Substitutions in a minibinder for shikimate kinase

The target was shikimate kinase from Reichenbachiella.

Target sequence: MKYPEKIFLVGMPGSGKSTLGKKLAEKLDRNFFDLDAEIERMAGWVIPDIFAQVGEDYFRELENSVLLMLIRLNEPAVIATGGGAPCHYDNMDQMNAAGTTIFLDTPLQVLVERVKQEKSSRPLVNEMADDSLTQDMETLYKKRLPQYEEASFTTNSTLEDVLLHLETIKS

Starting binder, the first parent: MKFAEQAEKNFKDPEFLKRFKEIDKEELLEIFERMDKAVEERRKKGKAPELPDFKKLKKLYKAAL

Computed backbone of the complex, before any changes:
Amino acid sequence: MKYPEKIFLVGMPGSGKSTLGKKLAEKLDRNFFDLDAEIERMAGWVIPDIFAQVGEDYFRELENSVLLMLIRLNEPAVIATGGGAPCHYDNMDQMNAAGTTIFLDTPLQVLVERVKQEKSSRPLVNEMADDSLTQDMETLYKKRLPQYEEASFTTNSTLEDVLLHLETIKS
Amino acid sequence: MKFAEQAEKNFKDPEFLKRFKEIDKEELLEIFERMDKAVEERRKKGKAPELPDFKKLKKLYKAAL
């Protein structure tokens, strides 16, 4: 059974997945979902509390389950995913089978600037010291890049570039 | 607020439940069973203080159908 096509945004913390995803969904007249927000609704907890109280393994199981729920929606949608979602279980394969995945490959310097200003809700990034943040972010990027590169395409994170790529695939 | 209570509140929210009405019922029930097993495994290890009761959430979902 095939569900209506989804569009997924993947990329590092600070890449702007939710912001660009909302704009894309509005442009395409589709509903927008933030996977992390849907995880928190299902759990009844914010993600930092899930990590602190139960641990990452439970969070990743919940993440996988909620992702599958969103994939199975009987409507097209744009879904912004957490930075680690492509890297666990068969999540990246499931997303690629359910629609188009878009890797927002925001330059590392931009990621670091954004994360410095917004260290709050990302447990793995919040553990990074300020004086080693660039190196730690680069290490995380290199670790995750193989999964991100499985995306349907990579973008410079502008709406216009995404729309151009989507027109190309559509044809 | 207790985590299980917040999850129950969310499942009583009509806008939240609307999303689940578009999913195949059998597939969604399978996901609820999977999460229930994950919670029970954590309870056996003493790592699950107040995780959601997915059996109760499943009943709330069925009642909203």
């Amino acid at each position: 059974m095939k569900y209506p096509e989804k569009i997924f945004l993947v990329g590092m913390p600070g890449s702007g997945k939710s912001t660009l995803g909302k704009k894309l969904a509005e442009k395409l007249d589709r509903n927008f979902f933030d996977l992390d927000a849907e995880i928190e609704r299902m759990a009844g907890w914010v993600i930092p509390d899930i990590f602190a109280q139960v641990g990452e393994d439970y969070f990743r199981e919940l993440e996988n389950s909620v992702l599958l729920m969103l994939i199975r929606l009987n409507e097209p949608a744009v879904i912004a995913t957490g930075g680690g979602a492509p890297c666990h279980y068969d999540n990246m394969d499931q997303m690629n089978a359910a629609g188009t995945t878009i890797f927002l490959d925001t330059p590392l310097q931009v990621l670091v600037e954004r994360v410095k200003q917004e260290k709050s809700s990302r447990p793995l990034v919040n553990e990074m010291a300020d004086d080693s943040l660039t190196q730690d972010m680069e290490t995380l990027y290199k670790k995750r890049l193989p999964q991100y590169e499985e995306a349907s395409f990579t973008t410079n994170s502008t709406l216009e570039d995404v729309l151009l790529h989507l027109e190309t695939i559509k044809s | 607020m207790k985590f299980a209570e917040q999850a129950e509140k969310n499942f009583k929210d009509p806008e939240f439940l609307k999303r689940f009405k578009e999913i195949d019922k059998e597939e969604l029930l399978e996901i609820f069973e999977r999460m229930d097993k994950a919670v029970e495994e954590r309870r056996k290890k003493g790592k699950a203080p107040e995780l959601p009761d997915f059996k109760k959430l499943k009943k709330l979902y069925k009642a909203a159908l």

Every structure and binding outcome described here came from a computer prediction, and none was measured.

1. The first variant combined I23W and E27R. The binder's I23, in a loop, rested against the target's M69, R72 and L73, while its E27, in helix 3, formed a hydrogen bond to target Y3 and a salt bridge with target R72. The pair yielded a binder predicted to grip the target less firmly than the parent. The variant could not be placed reliably, so its contacts were unknown. Tryptophan may have been too bulky, or the new arginine may have been repelled by R72, but the two effects could not be separated.

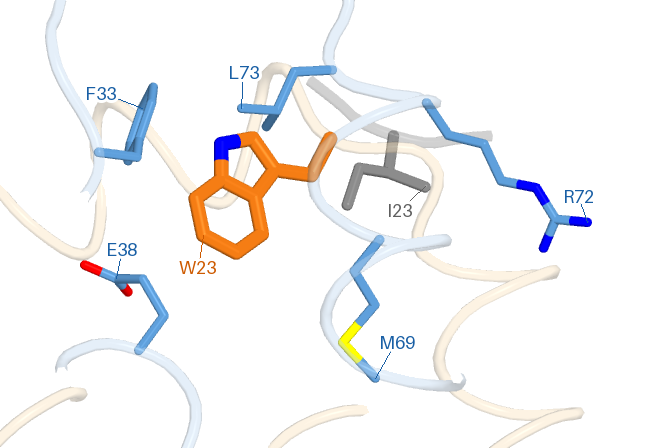
I23W with the variant laid onto the parent's pose, showing the old side chain in gray, the new one in orange and target residues F33, E38, M69, R72 and L73 in blue. Here and below, any dashes link polar atoms that lie close in one sampled model; the text follows the consensus of the predictions, so the two can differ.

2. Next came F3Y with D24T. In helix 1 of the binder, F3 lay against the target's W45 and D49, and the binder's loop residue D24 only grazed target Y3. This variant was predicted to lose affinity, and no dependable binding arrangement emerged. The tyrosine hydroxyl might have fitted poorly, or the loop might have needed its aspartate to hold its shape.

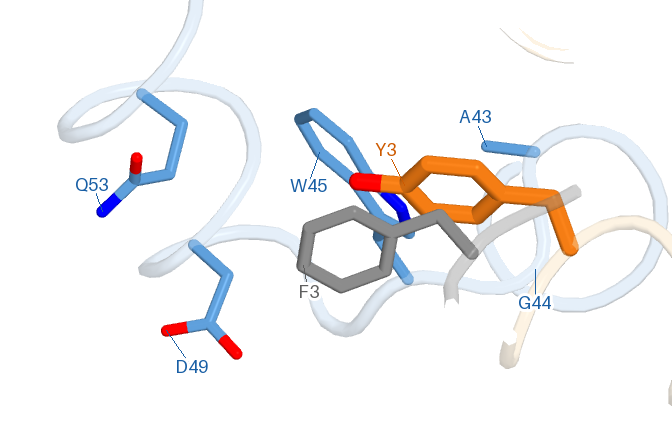
F3Y near target residues A43, G44, W45, D49 and Q53, with the variant laid onto the parent's pose.

3. I23L was paired with E27R, changing the binder's isoleucine beside target M69, R72 and L73 and its glutamate beside target Y3 and R72. In the prediction, this variant seemed to bind less strongly than the parent, and its position on the target was uncertain. Two very different replacements for I23 had now fared poorly alongside E27R, which cast suspicion on the charge reversal next to R72, although E27R was never tested alone.

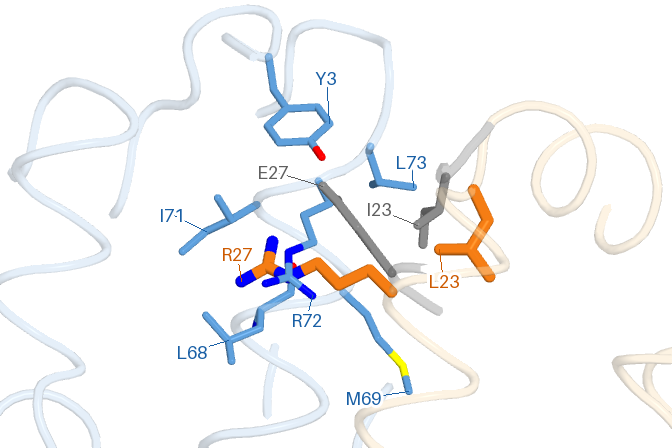
E27R and I23L near target residues Y3, L68, M69, I71, R72 and L73, with the variant laid onto the parent's pose.

4. E41K changed a glutamate in the binder's helix 3 that had no consistent contact with the target. It yielded a binder predicted to grip far more firmly than the parent. The lysine formed a salt bridge with target E61, and three more contacts appeared: the binder's F16, M35 and P49 met the target's M42, V66 and W45, respectively. Replacing a negative charge with a positive one near an acidic stretch of the target probably turned repulsion into attraction and helped the rest of the interface settle. This variant became the parent.

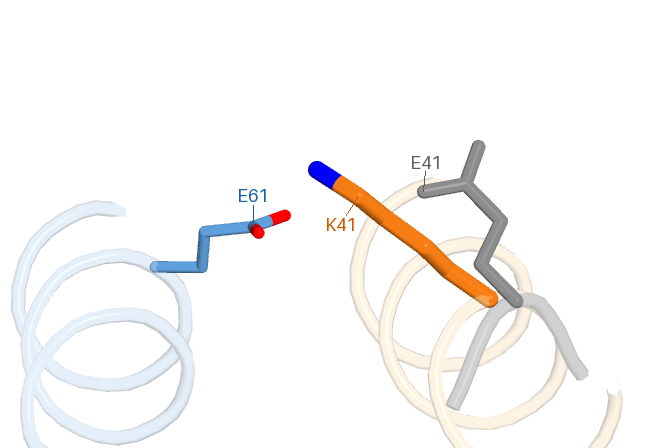
E41K and target residue E61.

5. R42L altered the next residue along helix 3, an arginine that leaned on the target's D57 and Y58 and made salt bridges with its D57 and E61. The variant was predicted to lose a great deal of affinity, and it had no trustworthy bound structure. Leucine can offer neither salt bridges nor side-chain hydrogen bonds, so it likely left the two acidic groups without a polar partner at this position.

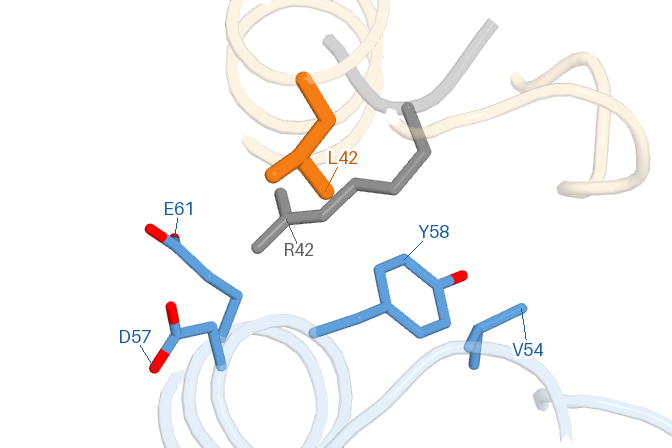
R42L with target residues V54, D57, Y58 and E61.

6. R34K and M35F were made together in helix 3. The binder's R34 had donated a hydrogen bond to target N64, and its M35 had nestled among target M42, L62, S65 and V66. As modelled, the variant seemed to bind far less strongly than the parent. The binder sat differently, with K34 forming a salt bridge to target E61 and F35 touching target V54, Y58 and L62. A rigid ring may not have fitted where the flexible methionine did, though the lysine could also have contributed.

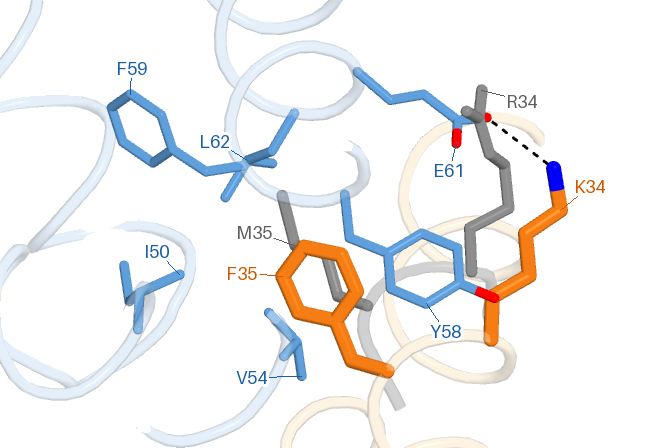
M35F and R34K with target residues I50, V54, Y58, F59, E61 and L62, the parent binder laid onto the variant's pose.

7. F3V put a smaller side chain in helix 1, where the parent's phenylalanine touched target W45. The resulting binder was predicted to grip about as firmly as the parent, which was retained. Valine reached target G44 and W45, and elsewhere the binder's V39 picked up target Y58 while its P49 let go of W45. A modest nonpolar group was apparently enough at position 3.

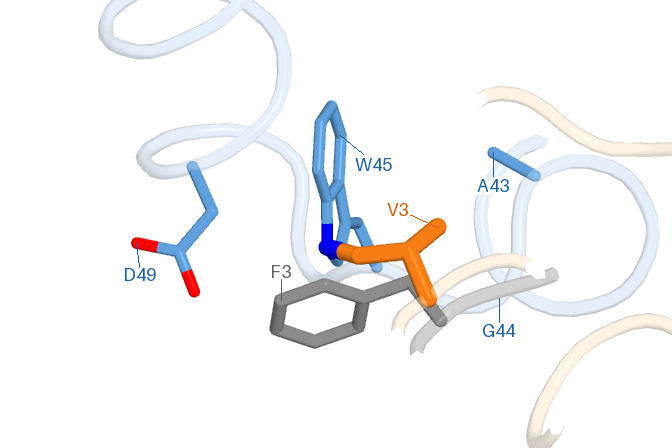
F3V with target residues A43, G44, W45 and D49.

8. R42E reversed the charge of the binder arginine that lay on target Y58 and paired with target D57 and E61. The variant was predicted to lose affinity. Glutamate rested against the target's V54 and Y58 without either salt bridge, and the binder's M35 and P49 lost touch with target V66 and W45. Repulsion from the acidic patch was a plausible cause. Yet neutral leucine had cost more, so charge alone was unlikely to be the whole story, and a polar tip may have had value of its own.

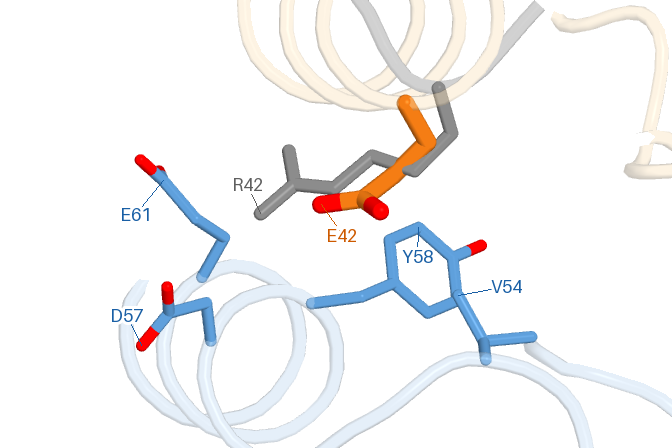
R42E with target residues V54, D57, Y58 and E61.

9. F11L replaced a phenylalanine in the binder's helix 1 that sat against target M42. The variant seemed, by computation, to bind far less strongly than the parent, and no reliable placement was found. Aromatic rings interact well with methionine's polarizable sulfur, and the smaller leucine may have given up that interaction or loosened the binder's own core.

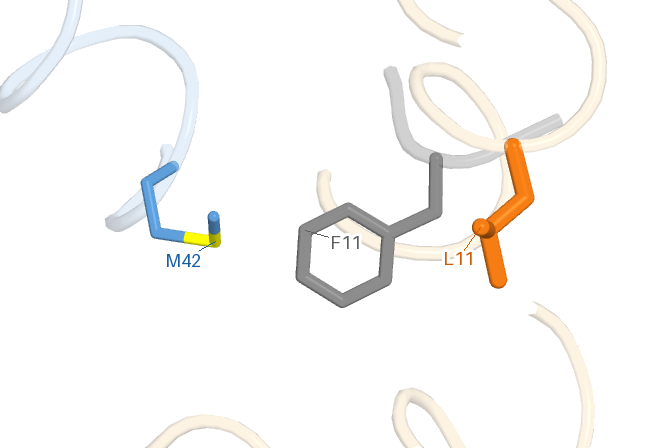
F11L and target residue M42.

10. R42Y put tyrosine in place of the binder arginine that engaged target D57, Y58 and E61. This yielded a binder expected to grip about as firmly as the parent, and it was not carried forward. The tyrosine lay across the target's V54, D57, Y58 and E61, making hydrogen bonds to E61 and to the backbone of D57 and Y58. Broad packing and hydrogen bonding apparently made up for the salt bridges, suggesting that a long side chain with a hydrogen bond donor could serve here without a positive charge.

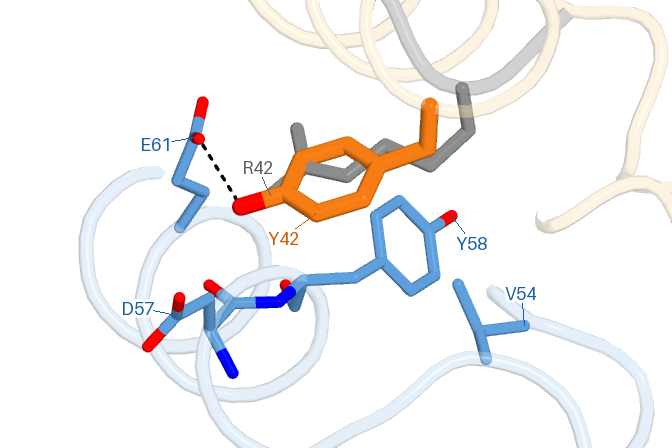
R42Y with target residues V54, D57, Y58 and E61.

11. R34K and R42L changed two helix 3 arginines, the first bonded to target N64 and the second in contact with target D57, Y58 and E61. The variant was predicted to suffer a large loss of affinity. The binder's K34 made hydrogen bonds to target N64 and S65 and a salt bridge to E61, but its K41 lost its own bridge to E61, and its L42 kept only Y58. R42L alone had caused a large loss and could account for this one. R34K did not rescue it, and its separate effect remained unknown.

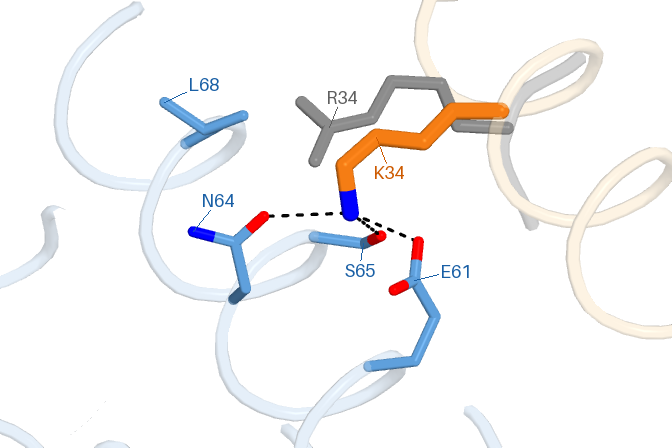
R34K with target residues E61, N64, S65 and L68.

12. M35I exchanged the binder's methionine among target M42, L62, S65 and V66 for a branched residue of similar size. In the model, the variant seemed to bind less strongly than the parent. Isoleucine kept the first three neighbors but missed V66. Among several shifts elsewhere, the binder's P49 and P52 came away from target W45 and A43. Methionine's longer, unbranched chain probably reached into this site more easily.

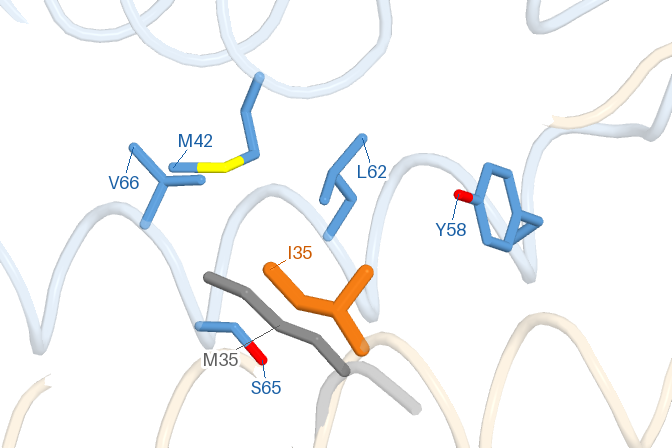
M35I with target residues M42, Y58, L62, S65 and V66.

13. E50I changed a glutamate in the loop after the binder's helix 3 that only brushed target W45. It yielded a binder predicted to grip more firmly, and this became the parent, with E41K retained. The isoleucine likewise made little contact with W45. Farther away, the binder's E30 took over the salt bridge to target R72 from its E27, which gained a backbone hydrogen bond with that arginine. These contacts did not clearly explain the gain, though shedding a negative charge may have helped against a largely acidic surface.

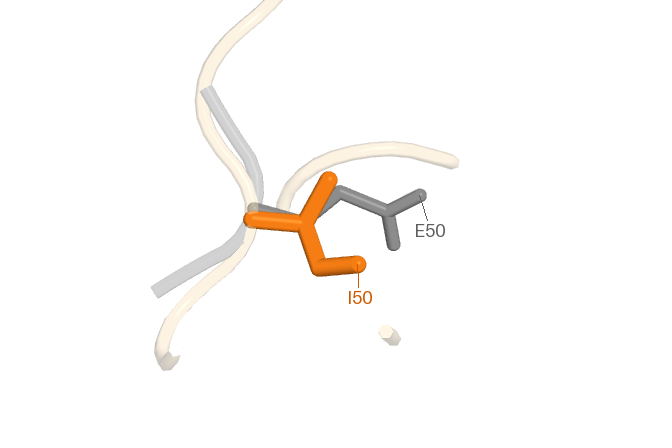
E50I, with no target residue close enough to be drawn.

14. E22K and K47E reversed two charges. The binder's E22, in helix 2, shared a backbone-to-backbone hydrogen bond with target N74, while its loop residue K47 had no lasting target contact. The variant was predicted to gain affinity, and both substitutions passed into the new parent. K22 kept the backbone bond and added a salt bridge to target E75, E47 made no regular contact, and the binder's A38 now touched target E61. The new salt bridge was the most obvious explanation, but neither substitution was tested alone.

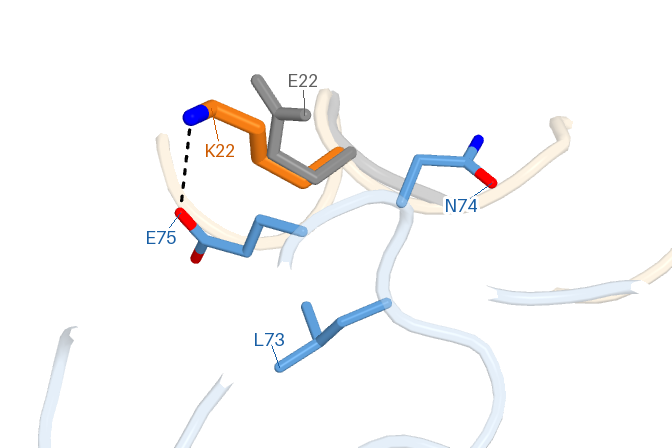
E22K with target residues L73, N74 and E75.

15. F20I replaced a ring in the binder's helix 2 that pressed against target M42 and M69. The prediction suggested that this variant bound far less strongly than the parent. Isoleucine lost M42 and scarcely reached M69, and a new salt bridge between binder D13 and target R41 did not compensate. The shorter side chain probably left a gap in the hydrophobic middle of the interface.

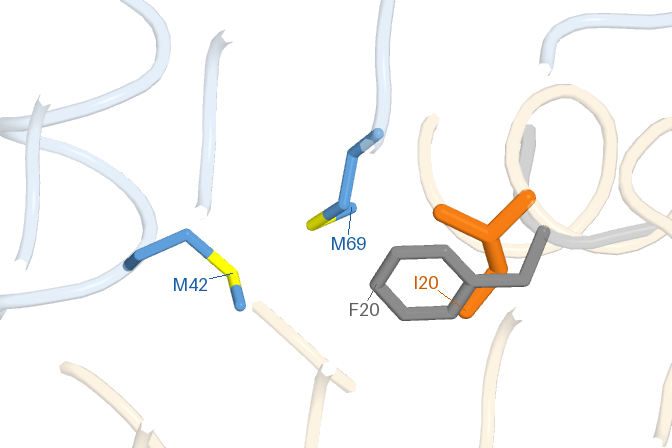
F20I with target residues M42 and M69.

16. K22P was combined with I50F. The binder's K22 had held target N74 through its backbone and target E75 through its charge, and in this parent its I50 rested on target W45. The pair yielded a binder predicted to grip less firmly than the parent. It adopted a different pose, in which P22 had no stable target contact and F50 lay along target A52, Q53, V54 and G55, with a backbone hydrogen bond to A52. Proline lacks both the charge and a backbone NH and may have distorted the end of helix 2, while the larger ring may have favored another site. Either could have been responsible.

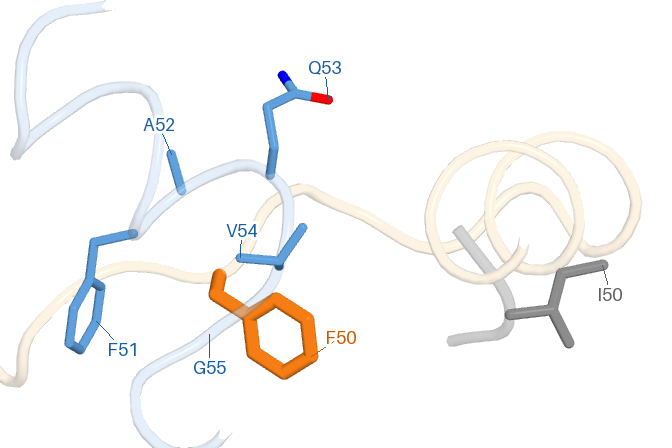
I50F with target residues F51, A52, Q53, V54 and G55, the parent binder laid onto the variant's pose.

The best design overall was variant 14, which carried E22K, E41K, K47E and E50I. It was predicted to bind far more strongly than the starting binder, and its interface was modelled with confidence.

Final sequence: MKFAEQAEKNFKDPEFLKRFKKIDKEELLEIFERMDKAVEKRRKKGEAPILPDFKKLKKLYKAAL

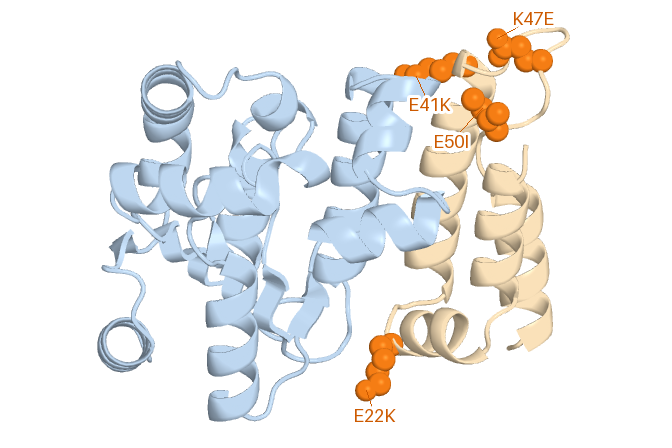
The whole final complex, with the target in pale blue, the binder in pale orange and the side chains that differ from the start as orange spheres.

For this target, the predictions favored a well-filled hydrophobic center over the target's M42 and M69. That meant phenylalanine at binder positions 11 and 20, and a flexible methionine at 35 reaching toward target L62 and V66. The binder's F16, I23, L28 and I31 completed this surface, though none was varied alone. Position 3, beside target W45, was more forgiving and accepted valine as well as phenylalanine.

Around that center, the predictions favored polar partners matched to the target's charges. The clearest case was lysine at binder position 41, facing target E61, with arginine or tyrosine at 42 to cover target Y58 and bond with D57 and E61. The best design also had lysine at 22 facing target E75 (introduced together with K47E), glutamates at 27 and 30 near target R72, and isoleucine instead of glutamate at 50. The substitutions to avoid were leucine at 11, isoleucine at 20 or 35, and leucine or glutamate at 42. Arginine at 27, phenylalanine at 35 and proline at 22 also looked unfavorable, but each was seen only alongside a second substitution.